Target, a nuclear transport factor 2 family protein: MTSDERLSTAVDIYFRALHGCDGDLLDAVFHPTASLFDVDDGYVRVDPYPIWRQEVVSRPSPAAAGQQRDDNVVAVHWLSASCATVHVRLRILDQIFVDHLSFVLDDGRFRIVAKTWHLERTT

Starting design, a nanobody (VHH): QVQLQESGGGLVQAGGSLRLSCKASGITITDYKMTWYRQAPGKERELVALILDDEHKYTVDSVKGRFTISRDNVQNTVYLEMNNLKPEDTAVYYCNARHITTIKSYWGQGTQVTVSS

A model of the two together, with the target as the first chain:
């Protein structure tokens, strides 16, 4: 399996995880020490992955609401065969998010070690 | 109108204890992730502790074992119990509430904690 194929697999797991609000799929693609970051009213917010994971699990999922997946990769930037940043866009119910996902190769699979994100708009 | 009101800050000797409160109005805290941040002069605001529910809490390593986050859903209030305080804990402490689903967020105005050596 090539690095491109491994990364594509990891990104698809991420999209499926958010669409279903599926904690097990999140665990398959996130490093357990990962952190998520955004800026709110000029201040950096930090979400440790284990807590953010439970937030996702506790909310209504797009899948359960009958929403089709609406997600895509915008860009991939490789630093090496084992390290990449992926810019994605995805819809969660009436919200459109944009993320930068920092992937590292860990034991034969790509895992997210950091996510920066932004709510782009509400529809 | 949503308001988060922090209280319980003050001046304390190193090794001392304080209990911060964040009383919320206009929201029900059980629908929100409640978080404590702090900011020392000339530094960036940093995460201290957060609570999603009684079974899902987090405290950063630098205060683990010394600080405890909790909530009282009847009083609609979040607490930060701070023990064995150190001069490096000196900061303004801020409460943040982020709605679990909509991600709408609110900040309090902060309460000063000063730990003297």
């Amino acid at each position: 399996m090539t690095s491109d194929e491994r990364l594509s697999t990891a990104v698809d797991i991420y999209f499926r995880a958010l669409h279903g609000c599926d904690g097990d799929l999140l665990d398959a693609v996130f490093h357990p020490t990962a952190s998520l970051f955004d800026v709110d009213d000029g201040y950096v917010r930090v979400d440790p992955y284990p807590i953010w994971r439970q937030e996702v699990v506790s909310r209504p999922s797009p899948a359960a609401a009958g929403q089709q997946r609406d997600d895509n990769v915008v860009a991939v930037h490789w630093l090496s065969a084992s390290c990449a940043t992926v810019h994605v866009r995805l819809r969660i119910l009436d919200q459109i998010f944009v993320d930068h996902l920092s992937f590292v190769l860990d034991d034969g699979r790509f895992r997210i070690v950091a996510k920066t994100w932004h709510l782009e708009r509400t529809t | 109108q949503v308001q988060l009101q922090e209280s319980g800050g003050g001046l304390v000797q190193a090794g001392g204890s304080l209990r911060l409160s964040c009383k919320a109005s206009g929201i029900t805290i059980t629908d929100y992730k409640m978080t404590w941040y702090r900011q020392a002069p000339g530094k960036e605001r940093e995460l201290v502790a957060l609570i999603l529910d009684d079974e899902h809490k987090y405290t950063v390593d630098s205060v683990k074992g010394r600080f405890t986050i909790s909530r009282d859903n009847v009083q609609n209030t979040v607490y930060l119990e701070m023990n064995n305080l150190k001069p490096e804990d000196t900061a303004v402490y801020y409460c943040n509430a982020r709605h679990i689903t909509t991600i709408k967020s609110y900040w309090g105005q902060g309460t000063q904690v000063t730990v003297s050596s």

The site spans a strand surface, where the target's Arg45 lies among Asp38, Asp40 and Asp47, and a helix bearing Ile51, Gln54 and Glu55. It also includes a loop with Arg59 and Pro60, and a hydrophobic patch of Phe97, Trp117 and Leu119 near Gln95. The binder's framework lies against the strands, CDR2 meets the helix, and CDR3 reaches the patch.

Every structure and binding outcome here comes from computation, not experiment. Residues are numbered sequentially along each chain, not by an antibody scheme. All mutations are in the binder, and each variant is compared with the working design, the best one so far.

## Variant 1: positions 57 and 100

Lys57→Asn/Ile100→Tyr changes two peripheral residues: Lys57 in CDR2 grazes the target's Ile51, and Ile100 in CDR3 brushes its Glu55, Ser58 and Arg59. The variant ranks far worse, and the starting design stays. No reliable binding mode emerges. Tyrosine may be too bulky beside the helix, but either mutation could be responsible.

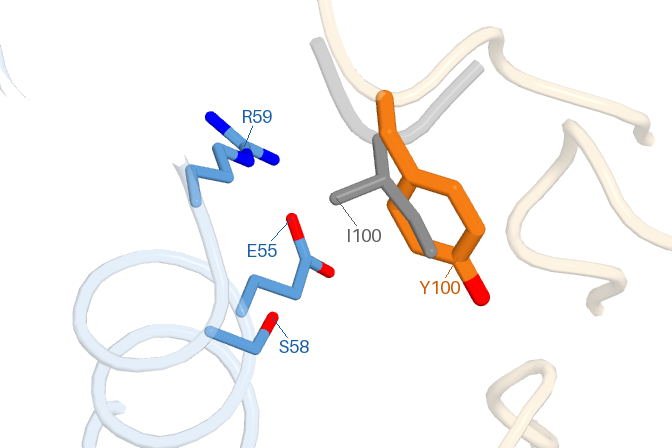
Ile100→Tyr near the target's Glu55, Ser58 and Arg59, with the old side chain gray, the new one orange and target residues blue. Each close-up shows one of several predicted models, with close polar atoms joined by dashes; the description keeps to bonds found in a majority of the models.

## Variant 2: positions 58 and 102

In Tyr58→His/Thr102→Ile, the CDR2 tyrosine rests against the target's Pro48 and Ile51, while the CDR3 threonine makes a backbone hydrogen bond to its Gln95. The pair is predicted to stabilize the complex and becomes the working design.

His58 keeps only Pro48, and Ile102 just grazes Gln95. Elsewhere, the binder's Asn96 gains hydrogen bonds to the target's Asp40 and Arg45, and its Arg98 loses salt bridges to Asp47 and Glu55. The gain may come from this rearrangement and cannot be assigned to one mutation.

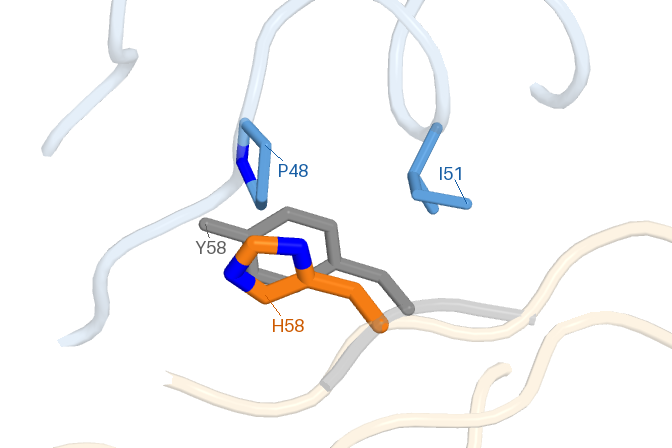
Tyr58→His beside the target's Pro48 and Ile51.

## Variant 3: position 57

Lys57→Ile removes a charge from a residue that only skims the target's Ile51. The ranking is essentially unchanged, so lysine stays. Isoleucine makes the same marginal contact, suggesting that this position is too peripheral for a hydrophobic side chain to help.

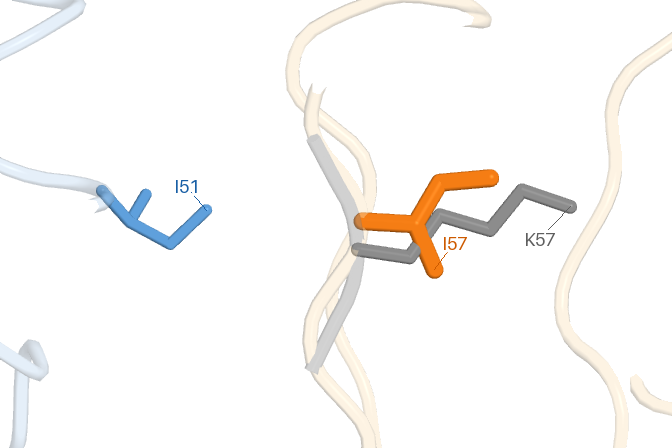
Lys57→Ile near the target's Ile51.

## Variant 4: positions 100 and 102

Ile100→Thr/Ile102→Val shrinks two CDR3 residues. Ile100 now lies against the target's Glu55 and hydrogen-bonds to its Arg59 through the backbone, while Ile102 is at the fringe of Gln95. The variant ranks about level and is not adopted. Thr100 keeps the Glu55 contact without the hydrogen bond, and Val102 remains marginal. Both retain isoleucine's branching at the beta carbon, which may preserve the loop's shape.

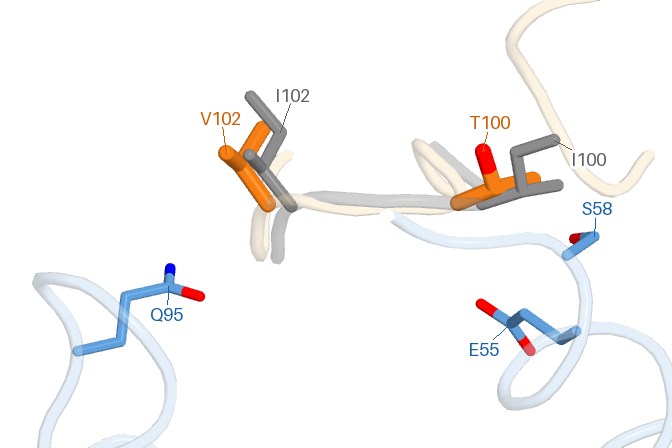
Ile100→Thr/Ile102→Val with the target's Glu55, Ser58 and Gln95.

## Variant 5: position 56

His56→Ser replaces a CDR2 ring that leans on the target's Gln54. This is expected to be a much weaker binder, so histidine stays. The model cannot place the variant with confidence. Serine is probably too short to cover Gln54, although an effect on the CDR2 loop itself is also possible.

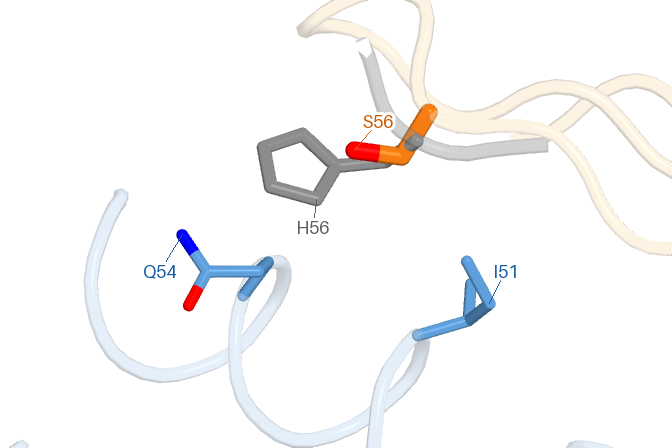
His56→Ser overlaid on the working design's pose, near the target's Ile51 and Gln54.

## Variant 6: position 52

Leu52→Arg puts a positive charge where CDR2 sits against the target's Gln54 and Glu55. It ranks far worse and is dropped, with no dependable docked structure. Although the glutamate could offer a salt bridge, a compact side chain probably fits against this helix better than a long one.

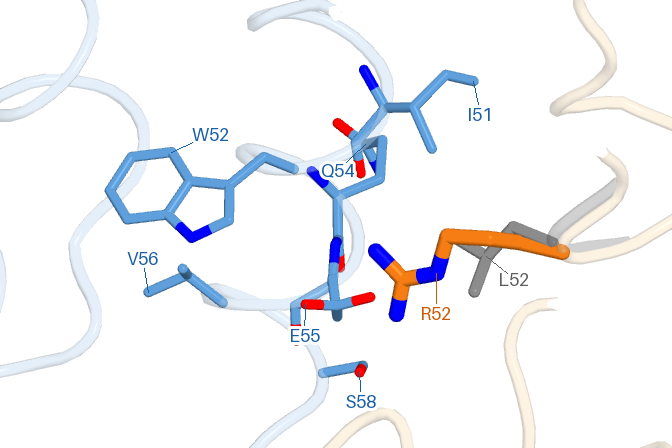
Leu52→Arg overlaid on the working design's pose, by the target's Ile51, Gln54, Glu55 and Ser58.

## Variant 7: position 100

Ile100→Leu swaps in an isomer at the residue that contacts the target's Glu55 and backbone-bonds to its Arg59. The mutation is predicted to destabilize the complex, and isoleucine remains. Leucine keeps the hydrogen bond but loses the Glu55 contact. Since threonine held that contact, beta branching may matter more here than hydrophobicity.

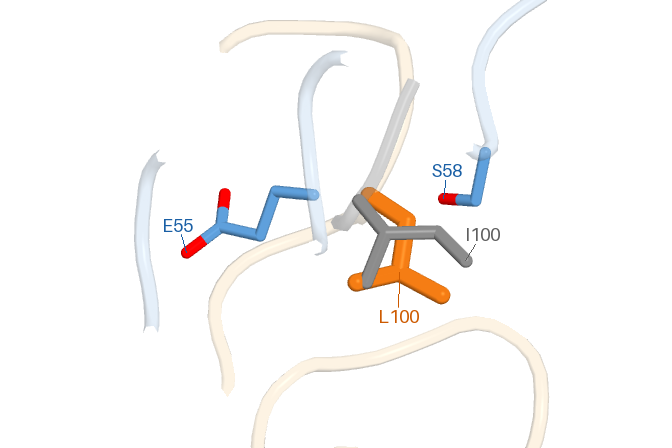
Ile100→Leu beside the target's Glu55 and Ser58.

## Variant 8: position 33

Lys33→Arg alters a CDR1 residue that forms salt bridges with the target's Asp47 and Glu55 but also lies near its positively charged Arg45. A far weaker binder is expected, and the working design stands. The complex has no trustworthy predicted arrangement. The larger guanidinium group may crowd this spot and worsen the repulsion from Arg45.

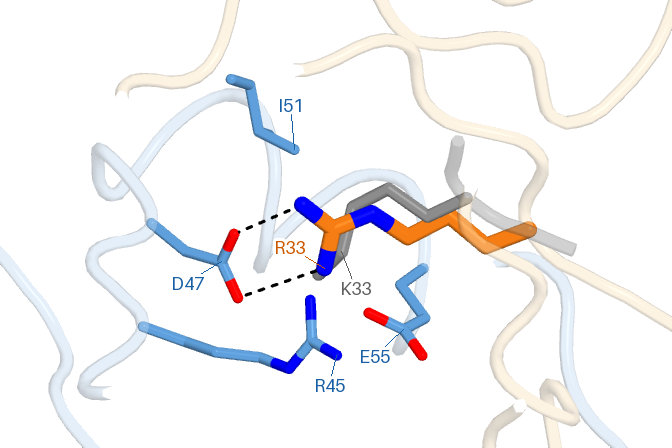
Lys33→Arg among the target's Arg45, Asp47, Ile51 and Glu55.

## Variant 9: positions 98 and 101

Arg98→Lys/Thr101→Val makes two CDR3 changes. Arg98 now forms salt bridges with the target's Asp38 and Asp40 and lies against its Arg45 despite the shared charge. Thr101 skims the target's Arg59 and Pro60. The variant ranks worse and is set aside.

Lys98 contacts Arg45 and Trp117 but pairs with Glu55 in place of the aspartates, and the binder's Asn96 loses both hydrogen bonds to the target. Val101 settles against Pro60. The disrupted polar network is the likelier cost, though neither mutation is tested alone.

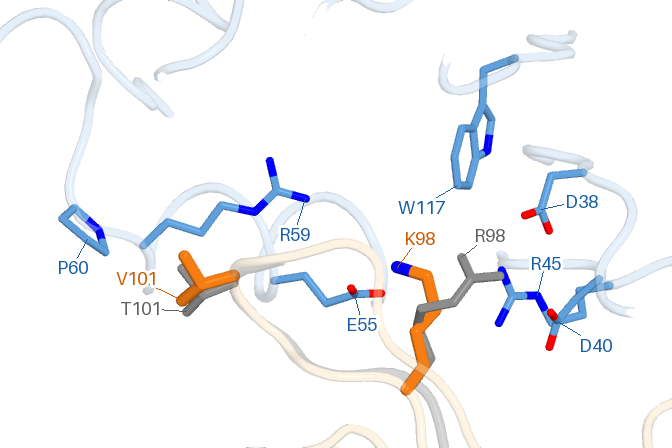
Arg98→Lys/Thr101→Val with the target's Asp38, Asp40, Arg45, Glu55, Pro60 and Trp117.

## Variant 10: positions 50 and 102

Leu50→Met/Ile102→Leu exchanges hydrophobic residues. Leu50 in CDR2 nestles against the target's Pro48 and Ile51, whereas Ile102 hardly reaches its Gln95. The predicted complex is greatly destabilized, so neither change is kept. No convincing binding mode is found. Flexible methionine may fill the space less well, or losing beta branching at 102 may reshape CDR3.

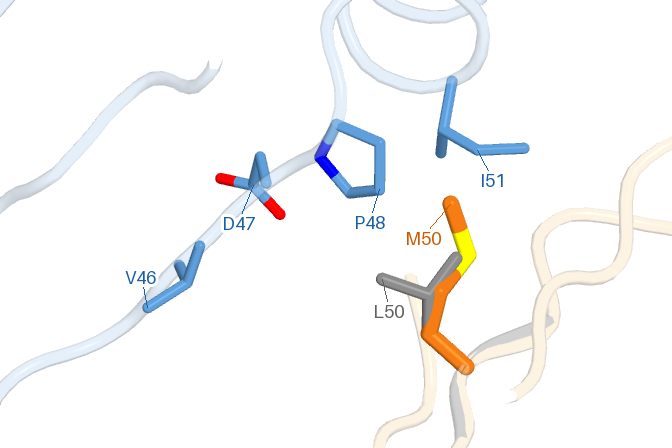
Leu50→Met overlaid on the working design's pose, near the target's Pro48 and Ile51.

## Variant 11: positions 96 and 100

Asn96→Arg/Ile100→Phe enlarges two CDR3 residues. Asn96 hydrogen-bonds to the target's Asp40 and Arg45, and Ile100 meets its Glu55 and Arg59. The variant ranks far below the working design and is discarded. Its placement on the target is uncertain. Arg96 would bring a positive charge close to Arg45, and Phe100 repeats the aromatic substitution of variant 1, so both are suspects.

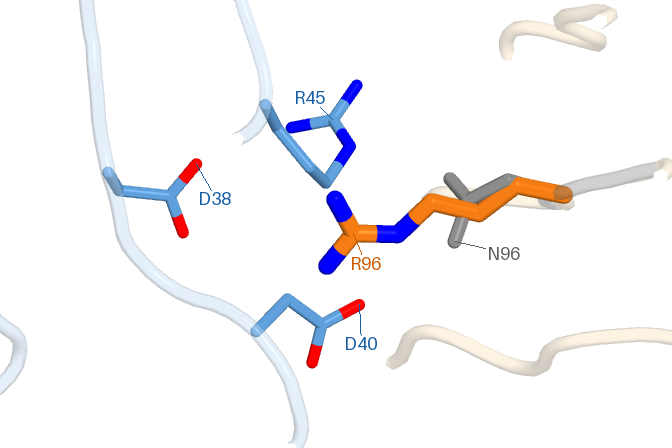
Asn96→Arg overlaid on the working design's pose, with the target's Asp38, Asp40 and Arg45.

## Variant 12: position 103

Ile103→Phe changes the CDR3 residue that covers the target's Phe97, Trp117 and Leu119. This is expected to be a stronger binder and becomes the working design. The ring keeps Phe97 and Trp117, gives up Leu119, and reaches Arg59 and Gln95. The binder's Thr101 also gains a backbone hydrogen bond to Gln95. A broad, flat side chain probably complements the aromatic patch better.

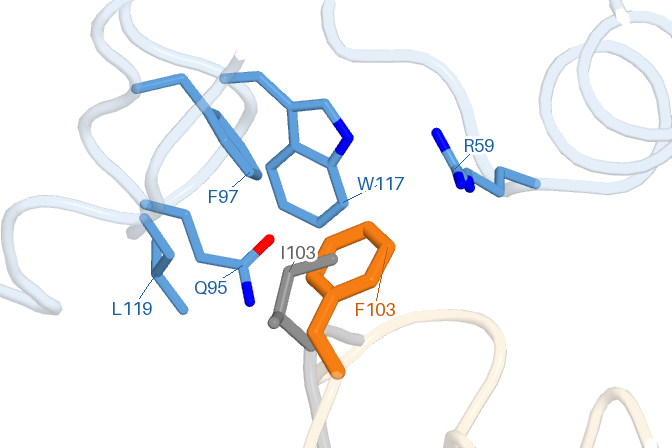
Ile103→Phe with the target's Arg59, Gln95, Phe97, Trp117 and Leu119.

## Variant 13: position 52

Leu52→Trp brings a large ring to the contact with the target's Gln54 and Glu55. It ranks far worse, and leucine is retained. Tryptophan keeps both contacts and adds the target's Ser58, so the contacts alone do not explain the loss. Together with the arginine result, it suggests limited room beside the helix.

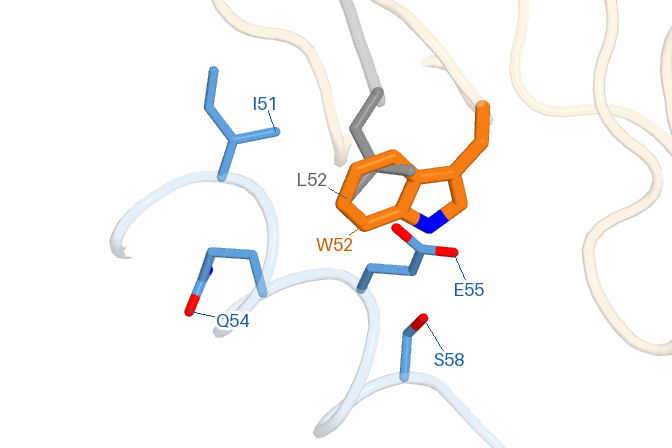
Leu52→Trp along the target's Ile51, Gln54, Glu55 and Ser58.

## Variant 14: position 50

Leu50→Trp enlarges the side chain lying against the target's Pro48 and Ile51. It is predicted to destabilize the complex severely and is not carried forward. The model finds no secure placement. The indole probably does not fit a space that leucine already fills.

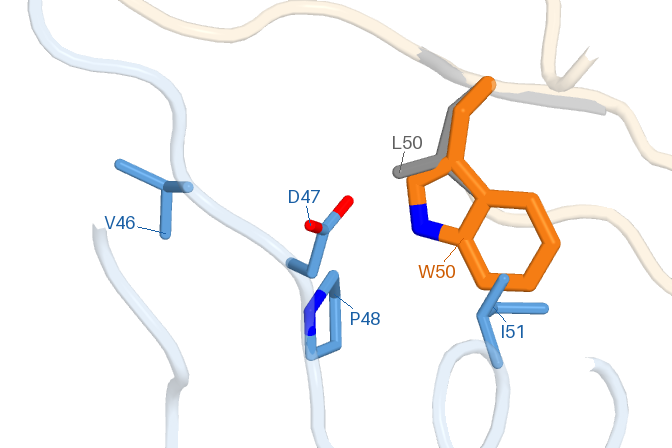
Leu50→Trp overlaid on the working design's pose, by the target's Val46, Asp47, Pro48 and Ile51.

## Variant 15: position 101

Thr101→Leu alters a residue that now rests on the target's Arg59 and bonds to its Gln95 through the backbone. The variant ranks better and takes over as the working design. Leucine preserves both interactions and adds the target's Pro60, although the binder's Arg98 loses its salt bridge to Asp40. A longer nonpolar side chain likely suits the proline ring and the aliphatic stem of Arg59. Valine also reached Pro60 in variant 9, where the accompanying mutation may have masked any benefit.

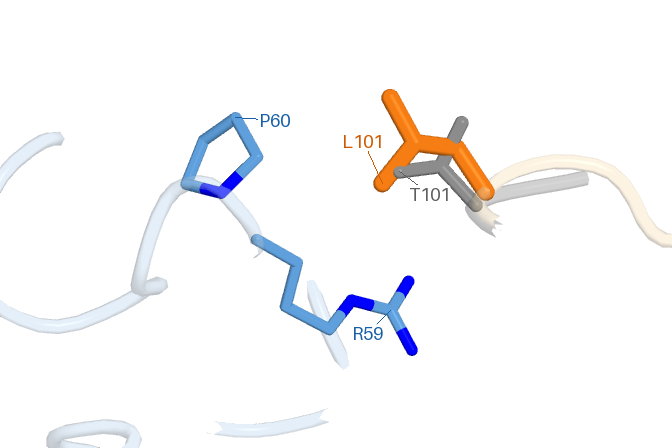
Thr101→Leu beside the target's Arg59 and Pro60.

## Variant 16: positions 32 and 33

Tyr32→Phe/Lys33→Ser changes neighbors in CDR1. Tyr32 has no consistent contact with the target, while Lys33 forms salt bridges with its Asp47 and Glu55 and sits near its Arg45. The pair is predicted to stabilize the complex, and both mutations enter the working design.

Phe32 still makes no lasting contact, but Ser33 hydrogen-bonds to Arg45. The binder's Arg98 picks up Asp47, and its Leu47 and Leu52 gain the target's Arg45 and Ile51, respectively, while its Asn96 lets go of Arg45. Replacing repulsion with a hydrogen bond plausibly outweighs the lost salt bridges and fits the Lys33→Arg result, but Phe32 may contribute indirectly.

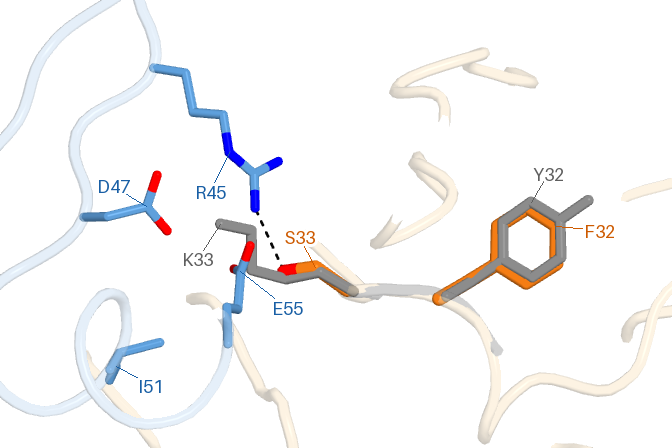
Tyr32→Phe/Lys33→Ser with the target's Arg45, Asp47, Ile51 and Glu55.

## Variant 17: positions 50 and 103

In Leu50→Phe/Phe103→Tyr, the leucine currently contacts the target's Ile51, and the phenylalanine its Phe97 and Trp117. The variant is expected to bind far more weakly and is dropped. It yields no credible docked arrangement. Phe50 may be too bulky, as tryptophan seems to be, or the hydroxyl of Tyr103 may sit poorly in the hydrophobic patch.

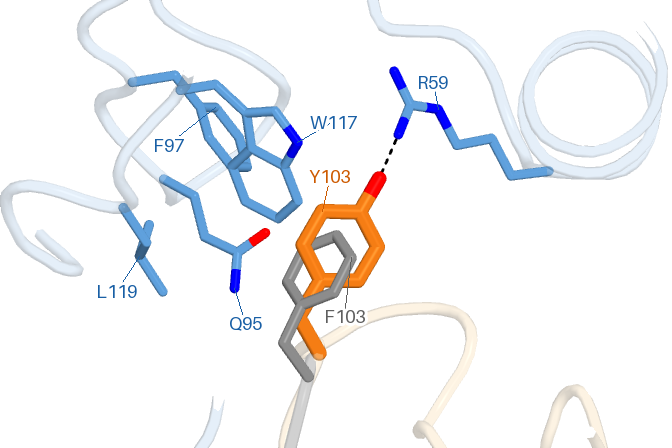
Phe103→Tyr with the target's Arg59, Gln95, Phe97, Trp117 and Leu119.

## Variant 18: position 98

Arg98→Tyr replaces a side chain that now forms salt bridges with the target's Asp38 and Asp47 and lies against its Arg45 and Trp117. It ranks far worse, so arginine stays. The binding mode is unresolved. Tyrosine cannot form salt bridges, and the lysine in variant 9 missed the aspartates, suggesting that arginine's reach and forked, charged tip both matter.

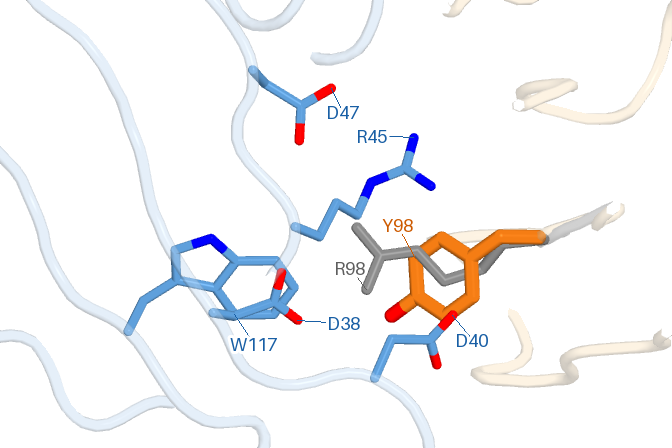
Arg98→Tyr overlaid on the working design's pose, among the target's Asp38, Asp40, Arg45, Asp47 and Trp117.

## What the target favors

The best design overall is variant 16: QVQLQESGGGLVQAGGSLRLSCKASGITITDFSMTWYRQAPGKERELVALILDDEHKHTVDSVKGRFTISRDNVQNTVYLEMNNLKPEDTAVYYCNARHILIFKSYWGQGTQVTVSS

It carries Tyr32→Phe/Lys33→Ser/Tyr58→His/Thr101→Leu/Thr102→Ile/Ile103→Phe and ranks far better than the start, with a confidently predicted interface.

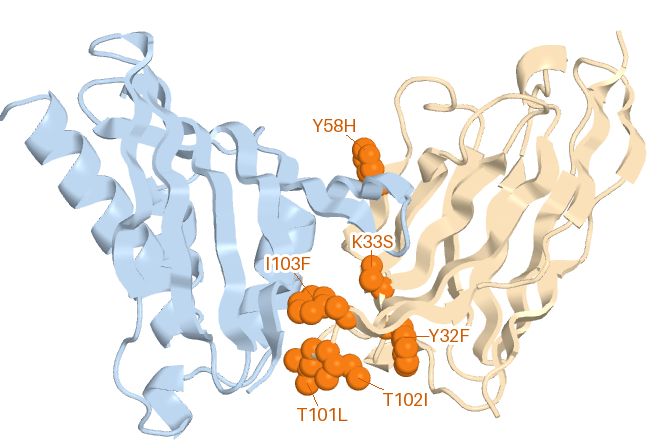
The whole final complex, with the target pale blue, the binder pale orange and side chains that differ from the start as orange spheres.

Around the target's Arg45, the predictions favor small, neutral hydrogen-bonding partners, here the binder's Ser33 and Thr35, with Arg98 pairing with the target's Asp38 and Asp47. Arginine at 33 or tyrosine at 98 is best avoided. The binder's Tyr37, Arg45, Leu47, Ser105 and Trp107 support the strand contact but remain untested.

Along the helix, the predictions favor the binder's Leu50 and Leu52, with His56 against the target's Gln54 and His58 against its Pro48. Tryptophan at either leucine, arginine at 52 and serine at 56 all rank far worse, while isoleucine at 57 adds nothing.

In CDR3, they favor a beta-branched residue at 100, leucine at 101 against the target's Arg59 and Pro60, and phenylalanine at 103 against its Phe97 and Trp117. Aromatics at 100 and tyrosine at 103 warrant caution, though they appear only in double mutants. Overall, added bulk is predicted to help at 101 and 103, whereas the helix contact calls for compact side chains that match its shape.